The target is a phasin domain-containing protein from Sphingomonadales.

Target sequence: MTDQARNAADAMTGSMKDATDQLKAAGGKAAETSKELNGKILDQAETNVREAFAALRAAASAGSMGDVLKVQGDYVREQSARNMEQAKEIGEIIANFGRTAMSGMGNIPGMGGNNN

Starting nanobody, numbered sequentially along the chain: DVQLVESGGGLVQPGGSLRLSCAASGFTDSINALGWFRQAPGKEREFIGGIRLSSGSTYYAVSVKGRFTISRDNSKNTLYLQMNSLRPEDTAVYYCAALESAFAVIASEVDYWGQGTLVTVSS

Backbone model:
Amino acid sequence: MTDQARNAADAMTGSMKDATDQLKAAGGKAAETSKELNGKILDQAETNVREAFAALRAAASAGSMGDVLKVQGDYVREQSARNMEQAKEIGEIIANFGRTAMSGMGNIPGMGGNNN
Amino acid sequence: DVQLVESGGGLVQPGGSLRLSCAASGFTDSINALGWFRQAPGKEREFIGGIRLSSGSTYYAVSVKGRFTISRDNSKNTLYLQMNSLRPEDTAVYYCAALESAFAVIASEVDYWGQGTLVTVSS
């Protein structure tokens, strides 16, 4: 075997290792985001359930029909605002992953959305 | 750190009035209401009323509605409890509470407590 053939094989092996390392890093970032997202979704669900029961308890403790209706109206308003904030939180996690993943994929030869 | 410091407690005659203050600091974004609870000797802590931070909506326990008023000074981050037409049954240690729930009405739902201030209504 010539030294030139051996050098070419070594260069190819190094390039494949670099691509494999970048794919493992991208997969690790995706796994981290999935764990964060799952944790956030569970926290949000727990909060929503807790608030629903707290509102039911508050309505049951109200001393008049007018006070019950006030609690119910307040709950609809508070839960609507919470739904919007919860959607923002999920969207920001996904958007941040998209920015990070796009940047990282640009370092993988022939795979990234950014060619250089 | 959430910190709550009550003041304004004291001795008052039946039919009298008293205003309690709660200086609040260190809030996280998860705090959605401030409230007052009280604990009479030998009893559990009882919800009095609260204010939802997003809307300013106030809500009261049946036992104090019409006699007690909750207000908040946003510029000083201070919660107030105005107590009117006080009765001997209102004698208790009064606690300020910070609440992640906007609807909390029982002590087990409270996330942060103040130290308490004693109110004695004595004939």
């Amino acid at each position: 075997m010539t030294d030139q053939a051996r050098n070419a094989a070594d260069a190819m092996t190094g390039s494949m290792k670099d691509a494999t390392d970048q794919l493992k890093a991208a997969g690790g970032k995706a796994a981290e985001t999935s764990k964060e997202l799952n944790g956030k979704i569970l926290d949000q669900a727990e909060t929503n359930v807790r608030e629903a029961f707290a509102a039911l308890r508050a309505a049951a403790s109200a001393g008049s029909m007018g006070d019950v209706l006030k609690v119910q109206g307040d709950y609809v308003r508070e839960q609507s605002a919470r739904n919007m904030e919860q959607a923002k939180e999920i969207g920001e996690i996904i958007a941040n992953f998209g920015r990070t993943a796009m940047s990282g994929m640009g370092n993988i030869p022939g795979m990234g959305g950014n060619n250089n | 750190d959430v910190q709550l410091v009550e003041s304004g407690g004291g001795l008052v005659q039946p039919g009298g009035s008293l205003r309690l203050s709660c200086a609040a600091s260190g809030f996280t974004d998860s705090i959605n209401a401030l409230g007052w609870f009280r604990q009479a000797p030998g009893k559990e802590r009882e919800f009095i009323g609260g204010i939802r931070l997003s809307s300013g909506s106030t809500y009261y326990a049946v036992s104090v509605k019409g006699r007690f008023t909750i207000s908040r000074d946003n510029s000083k981050n201070t919660l107030y409890l105005q107590m009117n037409s006080l009765r001997p049954e209102d004698t208790a240690v009064y606690y300020c509470a910070a609440l992640e729930s906007a609807f909390a009405v029982i002590a087990s739902e409270v996330d942060y407590w103040g130290q308490g201030t004693l109110v004695t209504v004595s004939s």

Every structure and binding effect described here is a computer prediction, not a measurement.

## Mutant 1: glutamine and leucine in CDR3

What happens with E100→Q and F103→L, both in the nanobody's CDR3 loop?

Result: The mutant ranks worse than the starting design, which remains the incumbent. Binder F103 lies against target A54, A55, V71, D74, Y75 and E78, while binder E100 only grazes target R50 and E51. Leucine may fill that partly hydrophobic patch less well than a ring, but the mutant cannot be placed reliably, and either change could be responsible.

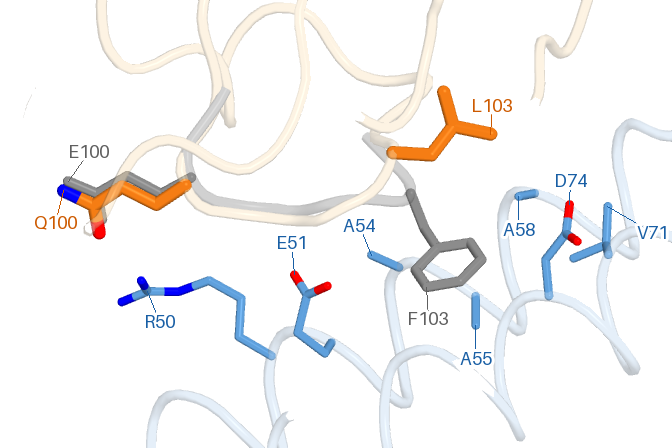
E100→Q and F103→L laid onto the earlier pose, with old side chains gray, new ones orange, and target residues including R50, E51, A54 and V71 blue. Dashes in these pictures mark polar contacts in a single prediction; the text goes by what most predictions agree on, which may be fewer bonds.

## Mutant 2: an acid and a hydroxyl

How does S54→E in CDR2 fare alongside F103→Y?

Result: The pair is predicted to weaken binding. Binder S54 hydrogen-bonds to target E78, so a glutamate could bring two negative charges together. Tyrosine keeps the ring at 103 but adds a hydroxyl that may be awkward to bury. Both ideas are inferences, since no dependable pose emerges.

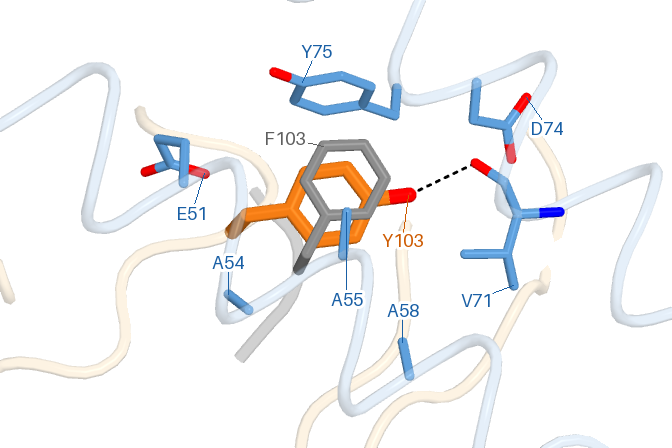
F103→Y among target residues including A54, A55, V71 and Y75.

## Mutant 3: further along CDR3

What do I106→T and A107→V do together?

Result: This design ranks lower, and its position on the target is uncertain. In the incumbent, I106 rests against target R57, while A107 has no lasting contact. A smaller, more polar threonine might give up packing against the arginine's hydrocarbon stem, though the valine could also matter.

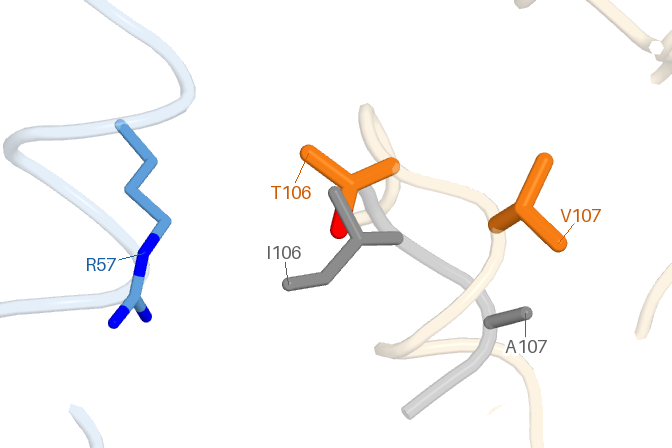
I106→T and A107→V with target R57.

## Mutant 4: replacing serines

What follows from S55→T in CDR2 and S101→D in CDR3?

Result: By the model, the nanobody is less likely to bind. Its S101 hydrogen-bonds to target E51, whereas its S55 only brushes target R77 and E78. Aspartate would probably trade that hydrogen bond for charge repulsion, but there is no trustworthy pose to confirm this, and neither change is tested alone.

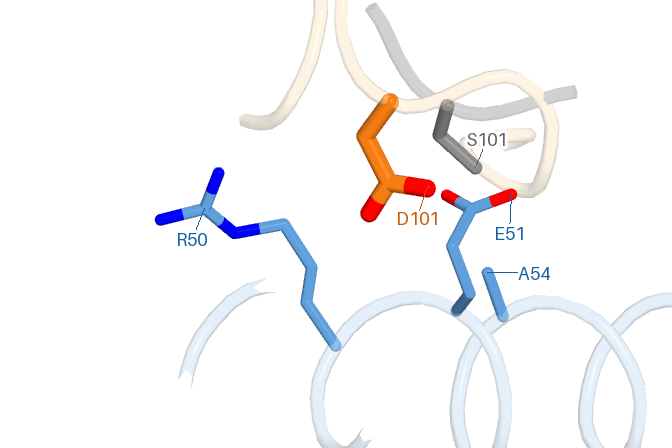
S101→D laid onto the earlier pose, beside target R50, E51 and A54.

## Mutant 5: lysine and tryptophan

How does the design respond to R52→K in CDR2 with E100→W?

Result: The modelled interface deteriorates. Binder R52 forms a salt bridge with target D74 and leans on D74 and E78, despite the nearby positive charge of target K70. Lysine keeps the charge but may not reproduce the reach and flat shape of arginine. With the mutant's placement unresolved, the bulky tryptophan's share is unknown.

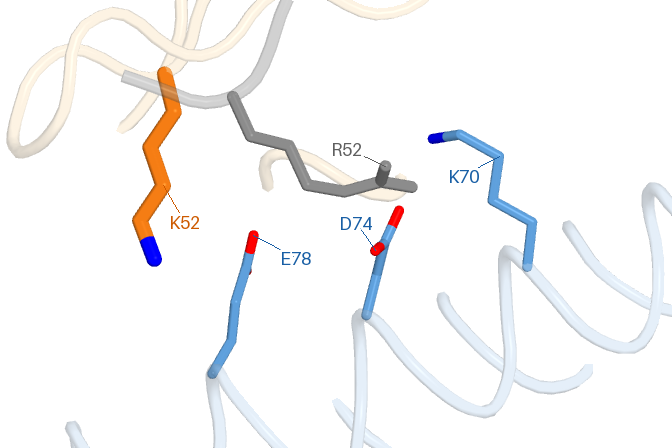
R52→K with target K70, D74 and E78.

## Mutant 6: arginine and serine in CDR3

What is the effect of E100→R plus A102→S?

Result: The combination ranks worse. Binder A102 hydrogen-bonds through the backbone to target E51 and sits against target E78. Serine could in principle keep both contacts, while arginine at 100 might be repelled by target R50. The model finds no convincing arrangement, so the cause stays open.

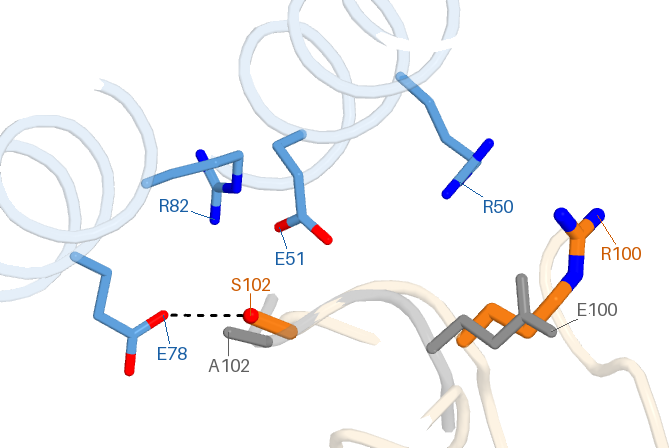
E100→R and A102→S with target R50, E51, E78 and R82.

## Mutant 7: leucine at 100

What does E100→L do by itself?

Result: Predicted binding weakens, and the pose is uncertain. The original glutamate makes only glancing contact with target R50 and E51, so the contacts explain little. Perhaps leucine gives up a loose attraction to R50 without fitting well enough to compensate.

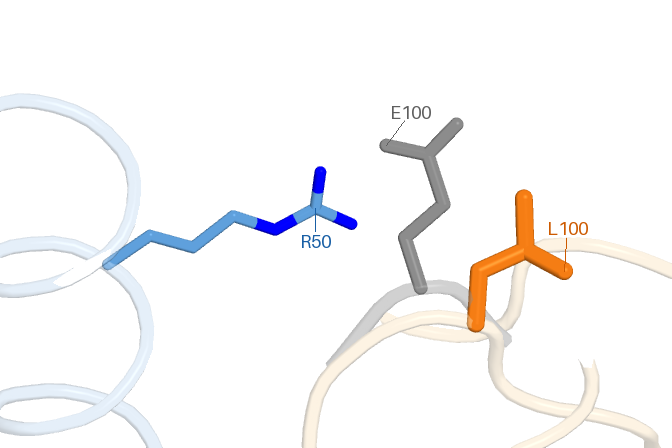
E100→L beside target R50.

## Mutant 8: valine at 103

How does F103→V fare as a single change?

Result: It ranks below the incumbent. Valine is hydrophobic but short and branched, and probably cannot span the gap from target A54 and A55 to V71 and Y75 as phenylalanine does. No reliable pose shows this directly, but here the loss belongs to position 103 alone.

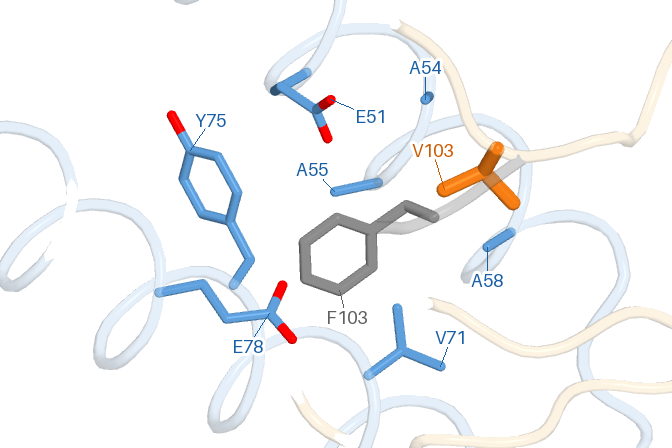
F103→V among target residues including A54, A55, V71 and Y75.

## Mutant 9: valine at 104

What about A104→V, one step along CDR3?

Result: The model makes this mutant less likely to bind and cannot place it with confidence. Binder A104 has no consistent target contact, so no lost interaction explains the outcome. A branched side chain might disturb the shape of the loop that presents F103.

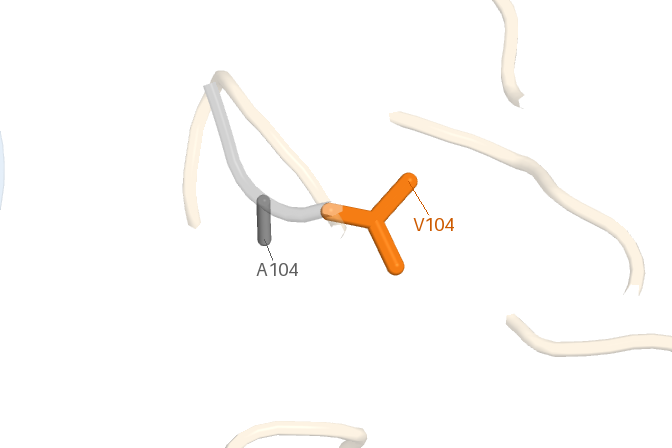
A104→V, with no target residue close enough to draw.

## Mutant 10: tyrosines in CDR1 and CDR2

What happens when S30→Y and S54→Y come together?

Result: The mutant ranks better and becomes the incumbent, carrying both changes forward. Where S54 offered a hydrogen bond to target E78, Y54 has a backbone hydrogen bond to it and lies along target E78, A81, R82 and E85. A broad ring plausibly suits this stretch of helix, whose long charged side chains also offer nonpolar surface.

Binder position 30 goes from no regular contact to a light touch on target D43. Elsewhere, binder S55 gains a hydrogen bond to target E78, and binder E100 a salt bridge with target R50. The contacts point toward Y54, but the two changes are not separated.

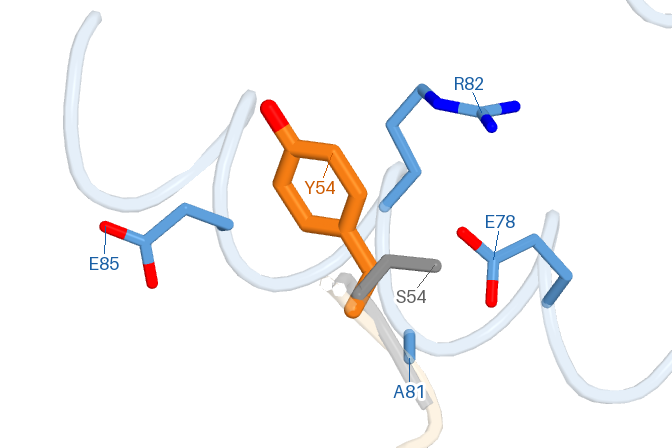
S54→Y with target E78, A81, R82 and E85, the old binder laid onto the new pose.

## Mutant 11: tyrosine at 53, lysine at 103

How does this incumbent respond to L53→Y in CDR2 and F103→K?

Result: The design ranks far worse. Binder L53 only skims target E78, but F103 nestles among target A54, A55, A58, V71, D74 and Y75. Burying a lysine's charge in such a largely nonpolar site would probably be costly. The mutant has no settled pose, however, and Y53 may contribute.

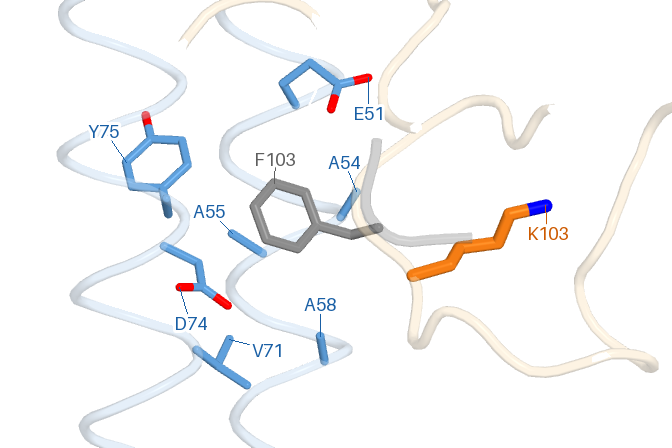
F103→K among target residues including A54, A58, V71 and Y75.

## Mutant 12: tyrosine at 100

What comes of E100→Y on its own?

Result: The modelled interface improves, and Y100 joins the incumbent. The salt bridge with target R50 disappears, but packing against that arginine remains. An aromatic ring can lie favorably against an arginine, which may be what leucine lacked. The earlier tryptophan came with R52→K, and both it and leucine were tried on the starting design, so neither is a clean comparison.

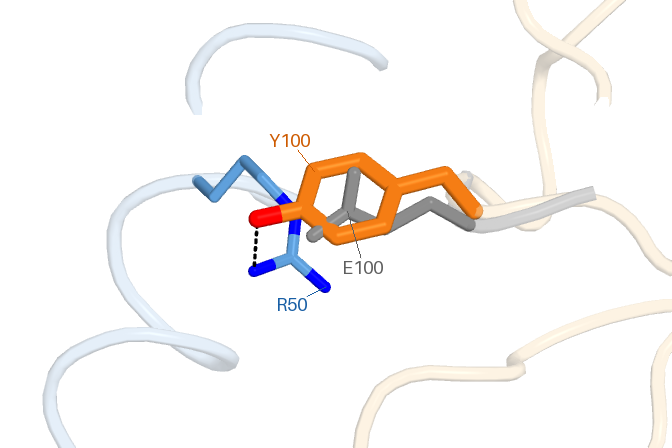
E100→Y beside target R50.

## Mutant 13: serines at 30 and 54

With Y100 in place, what do the reversals Y30→S and Y54→S do?

Result: They are predicted to weaken binding, so both tyrosines stay. Binder S54 hydrogen-bonds to target E78 but lacks the ring's packing along the helix, and position 30 loses its faint contact with target R50.

The pose also shifts. Binder S57 regains hydrogen bonds to target K70 and D74, and binder T58 a backbone one to K70. Meanwhile, binder N32 loses its hydrogen bond to target R82, and binder S55 loses both its packing against target R77 and its backbone bond to E78. The tyrosine pair therefore seems to influence how the whole nanobody sits.

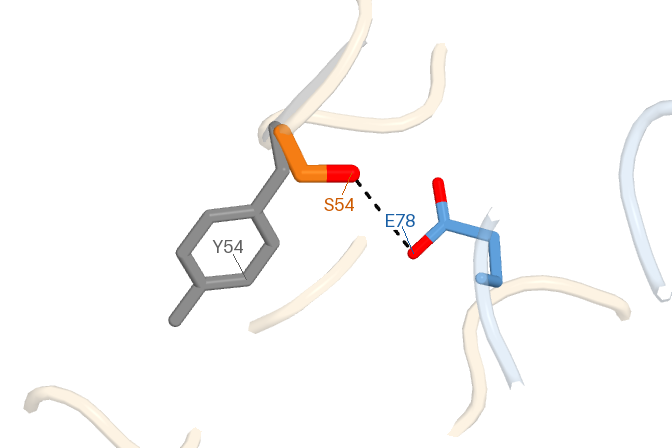
Y54→S beside target E78, the old binder laid onto the new pose.

## Mutant 14: aspartate at 102

What does A102→D do in CDR3?

Result: The mutant is far less likely to bind, by the model. Binder A102 has a backbone hydrogen bond to target E51 and touches target E78, so aspartate would land between two acids. Charge repulsion is the natural inference, although the mutant's own pose is too uncertain to show it.

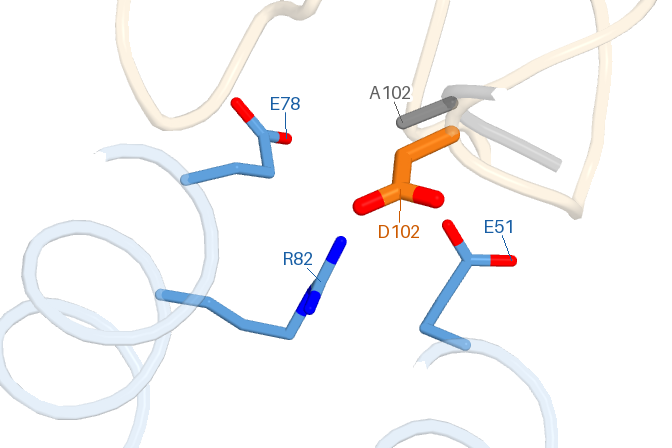
A102→D laid onto the earlier pose, with target E51, E78 and R82.

## Mutant 15: histidine at 56

How does G56→H in CDR2 fare?

Result: The ranking is essentially unchanged, and the incumbent keeps its glycine. G56 scarcely reaches target E78, and histidine finds no stable partner. The extra side chain apparently adds little to the interface.

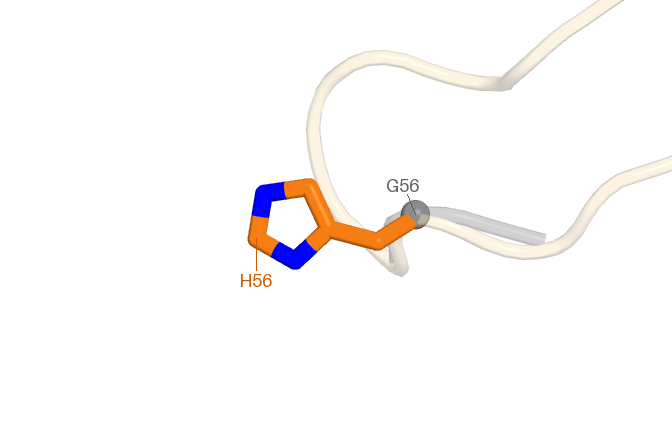
G56→H, with no target residue near enough to show.

## Mutant 16: glutamine at 32, serine at 102

What follows from N32→Q in CDR1 together with A102→S?

Result: The pair ranks higher, and both changes enter the incumbent. Binder Q32 keeps the hydrogen bond to target R82 and, being longer, also rests against target E51. Binder S102 retains alanine's backbone bond to E51 and its packing against target E78, while adding another hydrogen bond to E51.

A small, neutral hydrogen-bond donor plausibly suits this acidic spot. Still, A102→S also appeared in a lower-ranked mutant with E100→R, and neither of the present changes is tested alone.

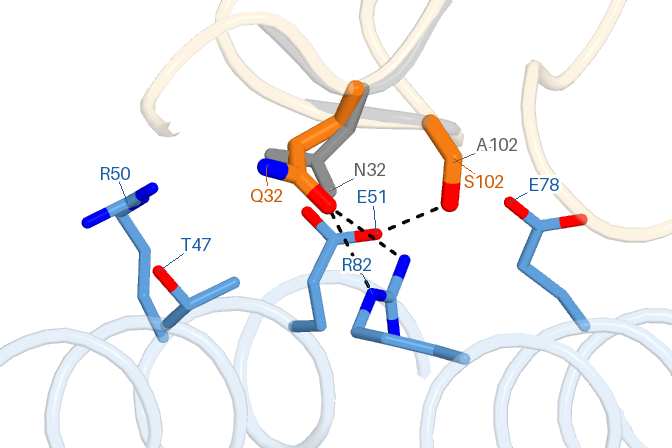
N32→Q and A102→S with target T47, R50, E51, E78 and R82.

## What this target wants from a binder

Mutant 16 is the best design overall, carrying S30→Y, N32→Q, S54→Y, E100→Y and A102→S. It ranks far better than the start, and its predicted interface is moderately confident.

Final sequence: DVQLVESGGGLVQPGGSLRLSCAASGFTDYIQALGWFRQAPGKEREFIGGIRLYSGSTYYAVSVKGRFTISRDNSKNTLYLQMNSLRPEDTAVYYCAALYSSFAVIASEVDYWGQGTLVTVSS

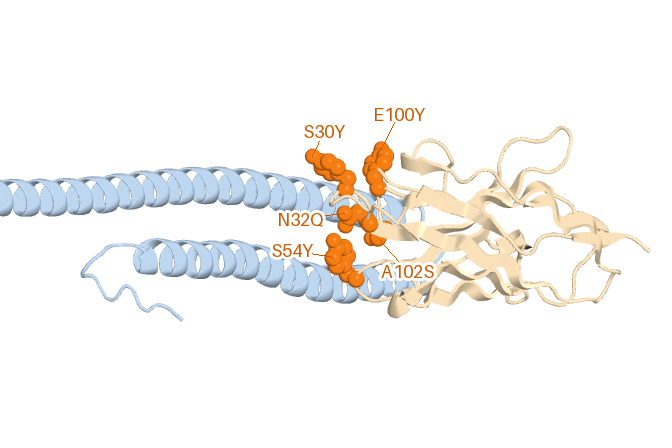
The whole final complex, with the target pale blue, the binder pale orange and side chains that differ from the start as orange spheres.

The predictions favor aromatic side chains laid against the target's helices. Binder F103 covers the patch around target A54, A55, A58, V71 and Y75, and every mutant replacing it ranks lower, though only valine is tested alone. Binder Y100 rests on target R50. Binder Y54, favored as a pair with Y30, covers target E78, A81, R82 and E85.

Around those rings, the favored design meets the target's charges with polar partners. Binder R52 forms a salt bridge with target D74, and binder D29 another with target K40, despite lying near target E89. Small hydroxyl-bearing residues serve the glutamates: binder S55 bonds to target E78, and binder S101 and S102 to target E51. Binder Q32 offers an amide to target R82.

The predictions disfavor acids facing target E51 and E78, most clearly at binder position 102 and, from paired changes, possibly at 54 and 101. They also argue against a smaller or charged residue at 103, leucine at 100, and valine at 104, a position that seems to matter even without a steady contact.